A phenylalanine on one of the target's helices sat at the heart of this site, with an arginine beside it and a largely hydrophobic set of strands nearby. The target was a histidine phosphatase family protein from Bacteroidota, and the binder was a 64-residue minibinder with three helices. Every structure and binding outcome here was computed, and nothing was measured.

Target sequence: MRTILIIFISVLSLCPHYSGAQSLTQQRETARQQIKDSSERRVSTIILLRHAEKGEDGTTDPSLSDKGHQRAALLARFLKDVPIDAFYATPYKRAMETITPLAKAQGKEVLTYNPADRNSIAAMIRAGKGKRMVIAGHSNTVPPLVNALIGKNEFANIDEQDYGKIWFLVFKGDELIDYSVLNY

Starting binder: MRELLRRMREEAREAAERRGKDPEDFSFYFALFDGLIRSEDVDDPEYKEFAEAAFKQLMEKIRA

In silico complex, binder last:
Amino acid sequence: MRTILIIFISVLSLCPHYSGAQSLTQQRETARQQIKDSSERRVSTIILLRHAEKGEDGTTDPSLSDKGHQRAALLARFLKDVPIDAFYATPYKRAMETITPLAKAQGKEVLTYNPADRNSIAAMIRAGKGKRMVIAGHSNTVPPLVNALIGKNEFANIDEQDYGKIWFLVFKGDELIDYSVLNY
Amino acid sequence: MRELLRRMREEAREAAERRGKDPEDFSFYFALFDGLIRSEDVDDPEYKEFAEAAFKQLMEKIRA
Repeated sequence: MRTILIIFISVLSLCPHYSGAQSLTQQRETARQQIKDSSERRVSTIILLRHAEKGEDGTTDPSLSDKGHQRAALLARFLKDVPIDAFYATPYKRAMETITPLAKAQGKEVLTYNPADRNSIAAMIRAGKGKRMVIAGHSNTVPPLVNALIGKNEFANIDEQDYGKIWFLVFKGDELIDYSVLNY
Repeated sequence: MRELLRRMREEAREAAERRGKDPEDFSFYFALFDGLIRSEDVDDPEYKEFAEAAFKQLMEKIRA
């Protein structure tokens, strides 16, 4: 006598539970969040400095002095092997000349911005997202821009005899991660 | 001077790892040291002063 055991295999209700459907939706949301997080983690570096020592030629737009050209060369020597995507200066000889040796060492042009035009500044900053950029300005325009970028009034105008001050600001997306002040 | 800069860079990297810091947060500093190490002018006094100031700030940030 062989007893045939009829196993009724109950069809398990494999309807995706709301949690099962949420698991697939959760995988898609996690992937979207990882793409968003990757985009938000793009590192931006903003390097800001005042123009080097200006000459005296009786004009309203003097070039750098010999000492100013030596400072511009020193800046280039310090940063030539740090990859920099963009170079911006105010439309003054002294500002452009300060960063021109460095820009040339990296095969880049010096672009201009208007320090009195918030739209010009905003466009420049937006174009530099996820990149490394250099901004040359003036004793009374660079510190206010730094303060606006860091979100606090920490830095006063640069002393008129101080040509070596350089800021480095680091962002991940729109979040300020770090900032430093060095002298060169 | 080049060997001193290599030791500074390595010390900073090891310190960041010990502290569980993201190296990308310091990527500018590491790029800076890599550039200084490669320079033909590495023995100039200005390089030493600048590198020491940058290293001090980097280590303060890592240790914070």

That phenylalanine, target Phe78, was covered by binder Tyr47 and Phe50 from helix 3, while Phe28 from helix 2 lay against the strands. Acidic binder residues paired with target Arg77 and Lys172. Each variant was built on the best design so far, called the reference, and compared with it.

## Variant 1: Asp22Gly and Ala54Ile

Asp22Gly with Ala54Ile was inferior by the score. Glycine removed the binder loop's salt bridge to target Lys172, while position 54 in helix 3 only grazed target Leu182 with either side chain. Binder Glu24 picked up Lys172, but contacts with target Val43, Ile177 and Val181 were lost. A looser loop may have been responsible, though neither mutation was tested alone.

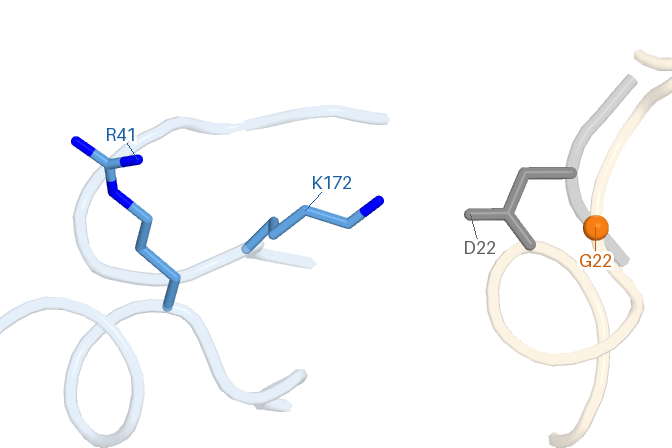
Asp22Gly with target Arg41 and Lys172, showing the old side chain in gray, the new one in orange and target residues in blue. These views use one predicted model apiece and draw its polar contacts as dashes; some don't hold up in repeat predictions, and the text doesn't count them.

## Variant 2: Gly35Lys and Lys61Arg

Combining Gly35Lys and Lys61Arg brought a large predicted loss. In the reference, Gly35 in helix 2 lay at the edge of target Asp81, and Lys61 in helix 3 formed a salt bridge with target Asp178 and hydrogen bonds with Ser180 and the Tyr179 backbone. The variant could not be placed reliably on the target, so its new contacts were unknown.

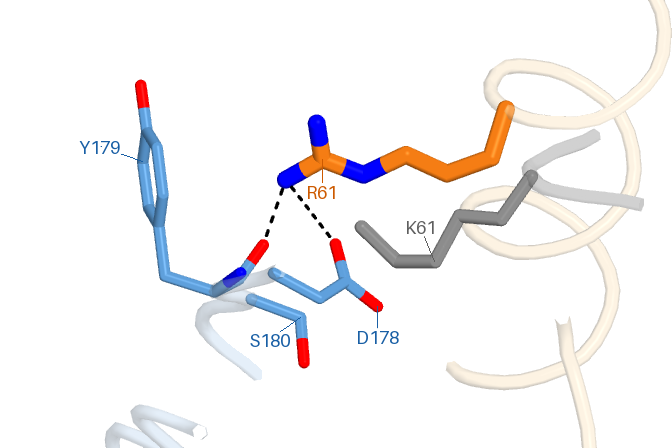
Lys61Arg with target Asp178, Tyr179 and Ser180.

## Variant 3: Asp25Leu

Asp25Leu left the score about level and was not kept. This helix 2 position gave up its salt bridge to target Lys172 but still rested against Ile177. The charge was perhaps dispensable because binder Asp22 also paired with that lysine.

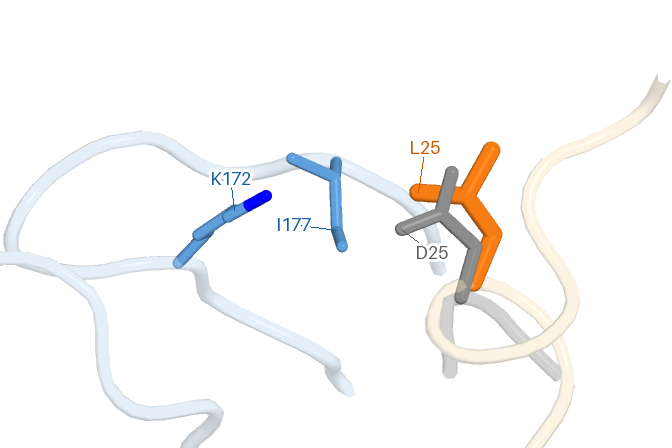
Asp25Leu beside target Lys172 and Ile177.

## Variant 4: Phe50Trp

Phe50Trp made no appreciable difference to the score. The larger ring kept target Phe78, Leu182, Asn183 and Tyr184 and also reached Ile166 and Phe168, while binder Leu32 came away from target Val82. There was apparently room for an indole, but filling it earned nothing overall, and phenylalanine stayed.

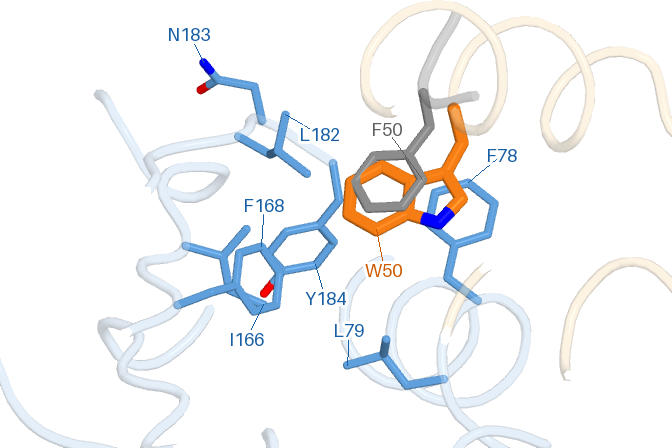
Phe50Trp among target Phe78, Leu79, Ile166, Phe168, Leu182, Asn183 and Tyr184.

## Variant 5: Phe50Tyr

Phe50Tyr was far inferior by the score. Tyrosine retained target Phe78 and Tyr184 but exchanged Leu182 and Asn183 for Leu74. A hydroxyl is costly to bury without a partner, and in this background it may have pushed the ring away from the target strand.

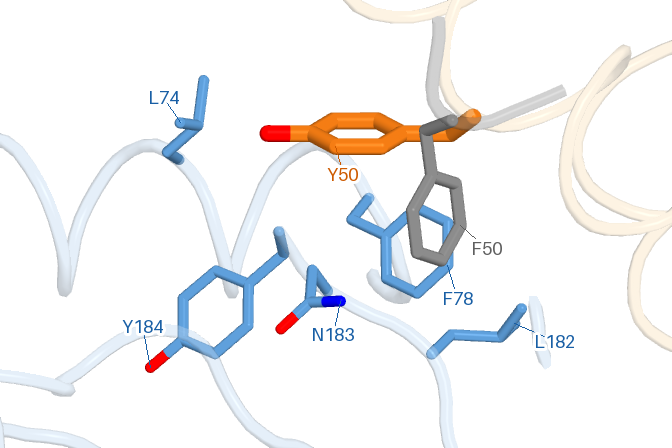
Phe50Tyr with target Leu74, Phe78, Leu182, Asn183 and Tyr184.

## Variant 6: Gly35Lys

On its own, Gly35Lys produced a large predicted loss. Glycine had lightly touched target Asp81, and with lysine there was again no trustworthy model of the complex. Despite the nearby negative charge, a long side chain may simply not have fitted. This mutation could account for variant 2, leaving the effect of Lys61Arg unresolved.

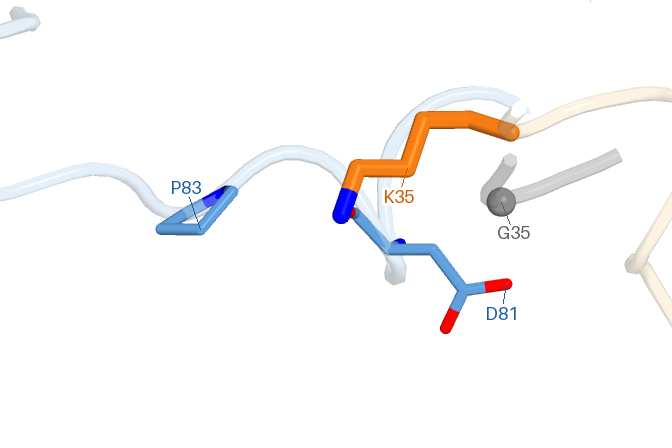
Gly35Lys near target Asp81 and Pro83.

## Variant 7: Glu24Lys

The charge reversal Glu24Lys was inferior by the score. Glutamate in helix 2 had rested on target Val43, whereas lysine only skimmed Val43 and Glu40. Poorer packing and a positive charge close to target Lys172 were both plausible causes.

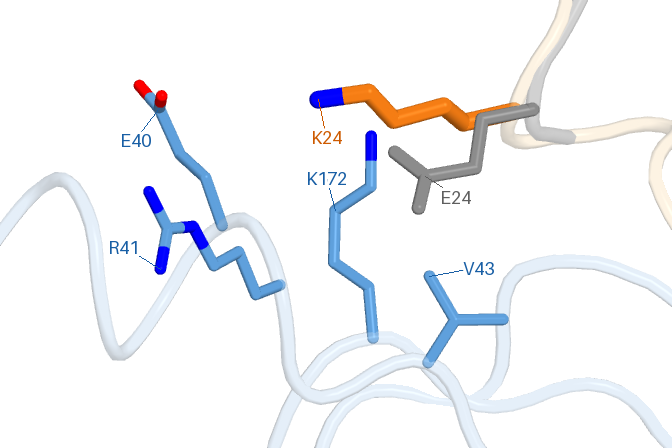
Glu24Lys with target Glu40, Arg41, Val43 and Lys172.

## Variant 8: Asp41His

Asp41His gave a predicted gain and became part of the reference. This loop residue traded a salt bridge with target Arg77 for packing against the same side chain. An imidazole can lie against arginine, and binder Asp44 already supplied a countercharge, so a ring may have been more useful than another acid. Hydrogen bonds also shifted along target Asp178 to Val181, so the benefit was not necessarily all local.

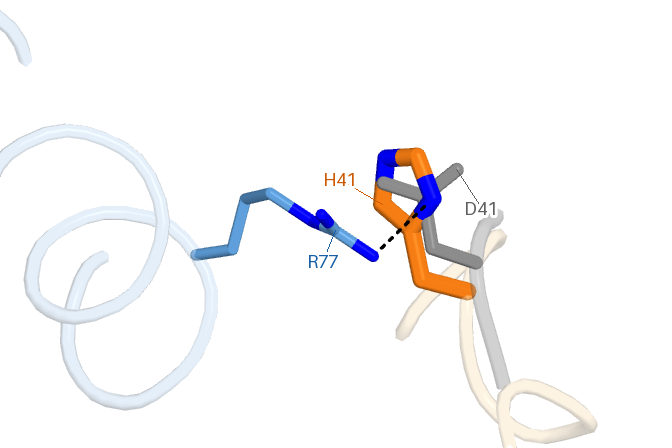
Asp41His beside target Arg77.

## Variant 9: Tyr47Ile

Tyr47Ile was superior by the score and was carried forward with His41. Isoleucine in helix 3 kept the contact with target Phe78 while giving up tyrosine's hydrogen bond to the Arg77 backbone. Elsewhere, binder Glu24 gained a salt bridge to target Lys172 and binder Gln57 regained its bond to the target Val181 backbone, although packing on target Val82 was lost. The smaller side chain may have let the whole binder settle differently.

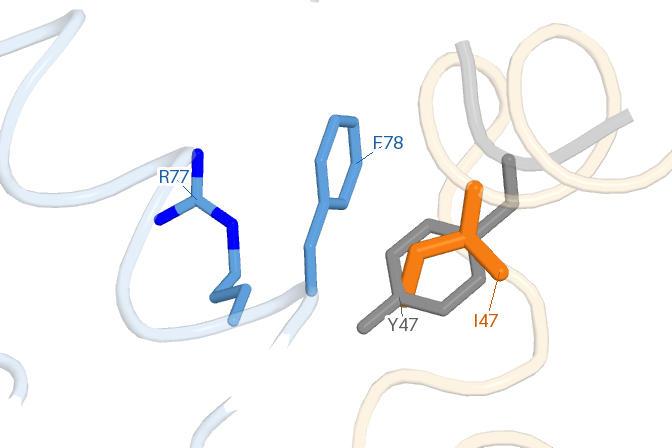
Tyr47Ile with target Arg77 and Phe78.

## Variant 10: Arg9Lys

With Arg9Lys, the score was essentially unchanged. Neither side chain at this helix 1 position made a consistent target contact, and the charge was conserved. The reference kept arginine.

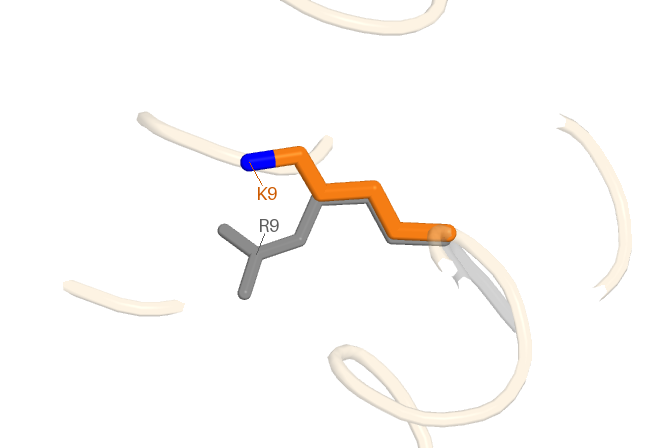
Arg9Lys, with no target residue close enough to draw.

## Variant 11: Glu46Gln

Glu46Gln brought neither a predicted gain nor a loss and was set aside. Both residues lay against target Leu74 and Phe78 from helix 3, suggesting that their similar shape mattered more than the charge.

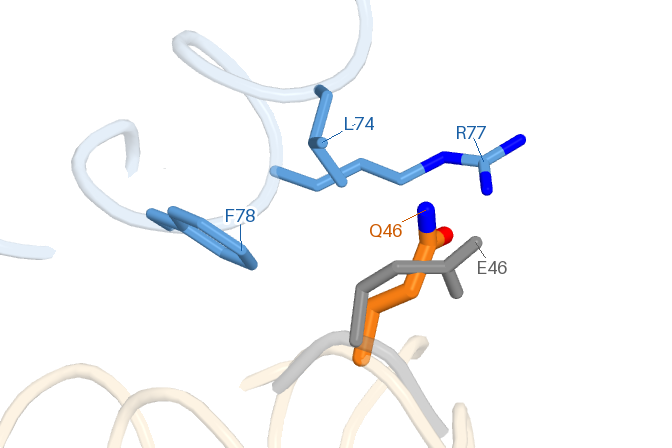
Glu46Gln with target Leu74, Arg77 and Phe78.

## Variant 12: Arg18Glu

Arg18Glu scored on a par with the reference and was not retained. This helix 1 position had no lasting contact with the target before or after, which probably explained why even a charge reversal was tolerated.

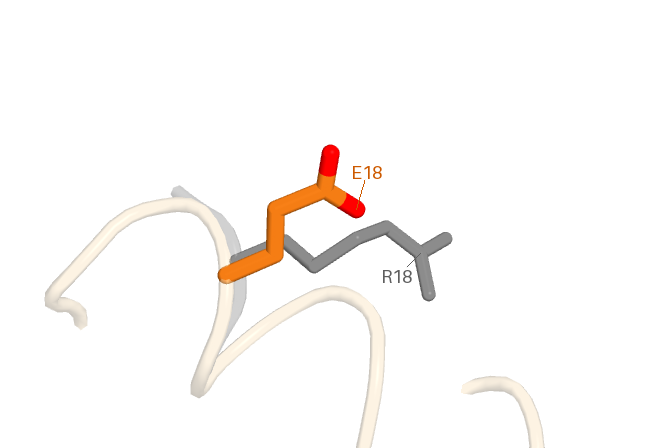
Arg18Glu, with no target residue near enough to show.

## Variant 13: Glu24Asn and Phe28Tyr

Together, Glu24Asn and Phe28Tyr were far inferior by the score. Asparagine lost the salt bridge to target Lys172 and the packing on Val43. The ring at binder position 28 kept target Phe168 but left Thr45 and Ile47 for Val170 and Ser180, forming hydrogen bonds with Asp178 and Ser180. Binder Tyr29 lost its own bond to that serine. The new polar contacts apparently did not repay what was displaced, but the blame could not be assigned to either mutation.

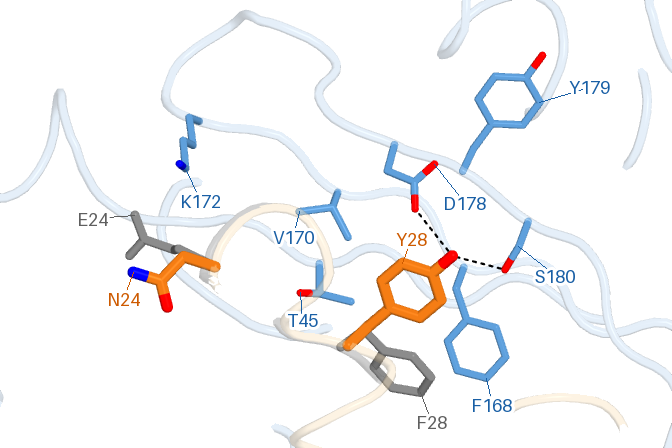
Phe28Tyr and Glu24Asn with target Thr45, Phe168, Val170, Lys172, Asp178, Tyr179 and Ser180.

## Variant 14: Phe50Tyr

Phe50Tyr, now made alongside His41 and Ile47, was about even by the score and was not adopted. Tyrosine again gained target Leu74 and lost Leu182, but this time it held Asn183 as well as Phe78 and Tyr184, and binder Ala54 settled against target Leu182. That compensation may explain the contrast with variant 5, where the same mutation was very costly.

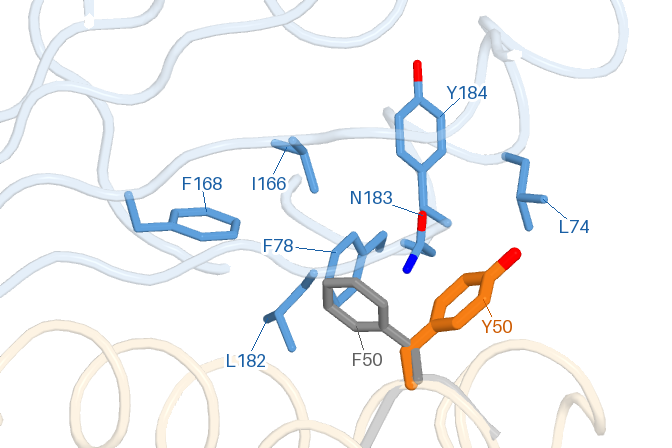
Phe50Tyr among target Leu74, Phe78, Ile166, Phe168, Leu182, Asn183 and Tyr184.

## Variant 15: Ser27Gly and Lys61Tyr

Ser27Gly plus Lys61Tyr led to a large predicted loss. Tyrosine lay against target Ile177 and Asp178, without lysine's salt bridge to Asp178 or its bond to the Tyr179 backbone. Binder position 27 had only glancing contacts either way, but glycine could have weakened helix 2, and nearby Glu24 lost its hold on target Val43 and Lys172. Either mutation, or both, could have done the damage.

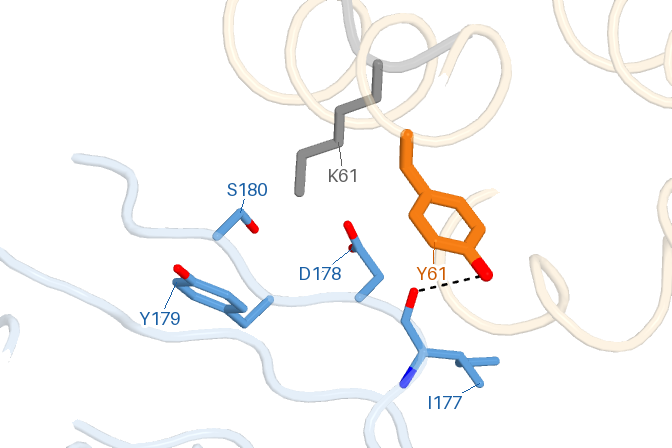
Lys61Tyr with target Ile177, Asp178, Tyr179 and Ser180.

## Variant 16: Leu32Tyr

Leu32Tyr proved far inferior by the score. Leucine in helix 2 had only brushed target Phe78, Leu79 and Val82. Tyrosine pressed more fully against Leu79 and Val82, but binder Leu36 lost contact with target Phe78. The bulkier, more polar ring may have disturbed the fit of its neighbors even as its own contacts grew.

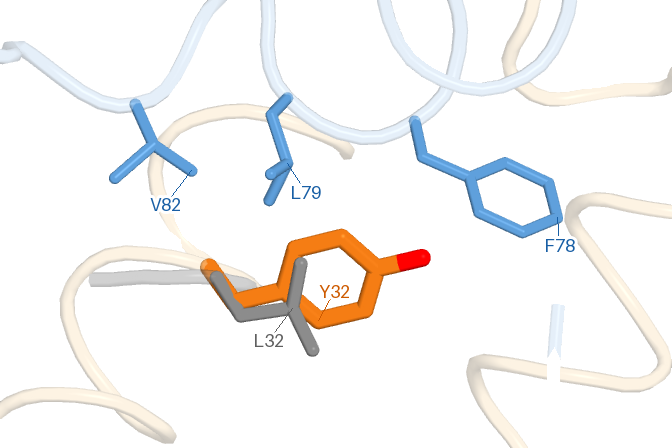
Leu32Tyr with target Phe78, Leu79 and Val82.

## Variant 17: Ala31Ile

Ala31Ile was neutral by the score, so alanine remained. Isoleucine in helix 2 turned a faint contact with target Arg132 into proper packing. Meanwhile, binder Asp22 lost its salt bridge to target Lys172 and binder Glu24 lost packing, which may have cancelled any benefit.

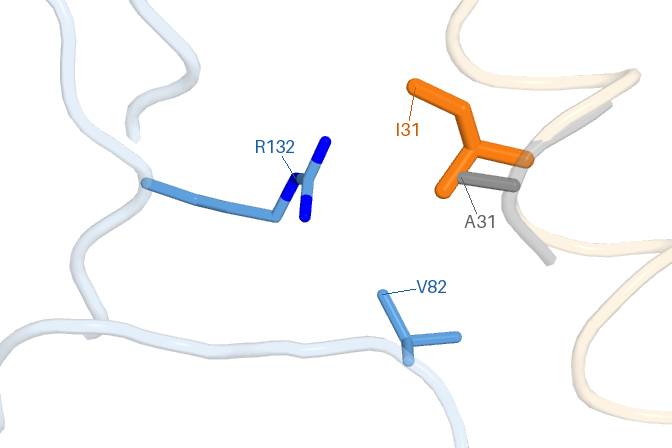
Ala31Ile near target Val82 and Arg132.

## Variant 18: Arg19Lys and Phe50Leu

Arg19Lys with Phe50Leu yielded a predicted gain, and both were kept. Position 19 in helix 1 had no stable target contact in either form. Leucine retained target Phe78 and Tyr184 while releasing Leu182 and Asn183, and binder Leu32 and Ile47 gained packing on target Phe78 and Arg77, respectively. A smaller residue at position 50 may have let these neighbors close in, but no variant separated the two mutations.

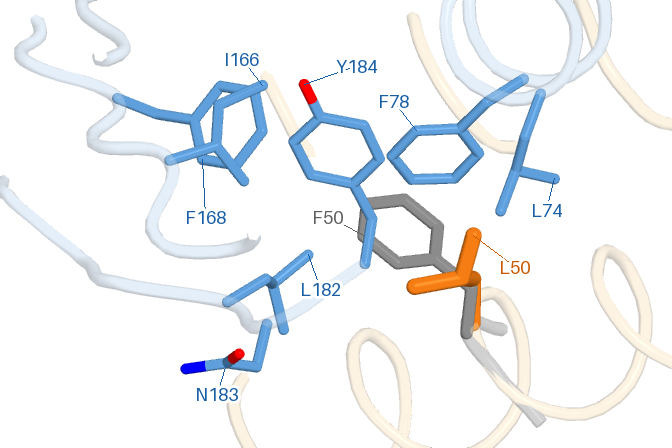
Phe50Leu among target Leu74, Phe78, Ile166, Phe168, Leu182, Asn183 and Tyr184.

## The final design

The best design carried Arg19Lys, Asp41His, Tyr47Ile and Phe50Leu. It was far superior to the start by the score, and its interface was predicted with confidence.

Final binder: MRELLRRMREEAREAAERKGKDPEDFSFYFALFDGLIRSEHVDDPEIKELAEAAFKQLMEKIRA

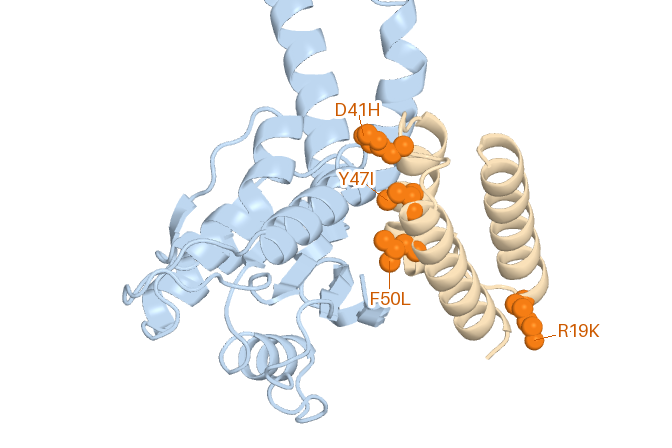
The whole final complex, with the target in pale blue, the binder in pale orange and side chains that differ from the start as orange spheres.

## What the predictions favored

Around target Phe78, the predictions favored medium-sized aliphatic side chains, with leucine at binder positions 32, 36 and 50 and isoleucine at 47. Extra bulk did not help: tryptophan at 50 was neutral, and tyrosine there was neutral or very costly depending on the background. At target Arg77, the preferred arrangement was histidine at binder position 41 for packing, with Asp44 and Glu46 supplying negative charge, although glutamine did about as well at 46.

Along the strands, the best design kept binder Phe28 against target Thr45 and Phe168, and an acidic cluster at binder positions 22, 24 and 25 around target Lys172. The charge at 25 appeared expendable. Binder Tyr29, Gln57 and Lys61 provided polar partners for the target stretch from Asp178 to Val181, including its backbone.

The clearest things to avoid in the binder were lysine in place of Gly35, tyrosine at 32 and lysine at 24. Replacing Asp22, Phe28 or Lys61 also accompanied predicted losses, though each was tested only in a pair. Overall, the predictions favored side chains that fitted together around the target's Phe78 and Arg77, even when an individual residue gave up a contact.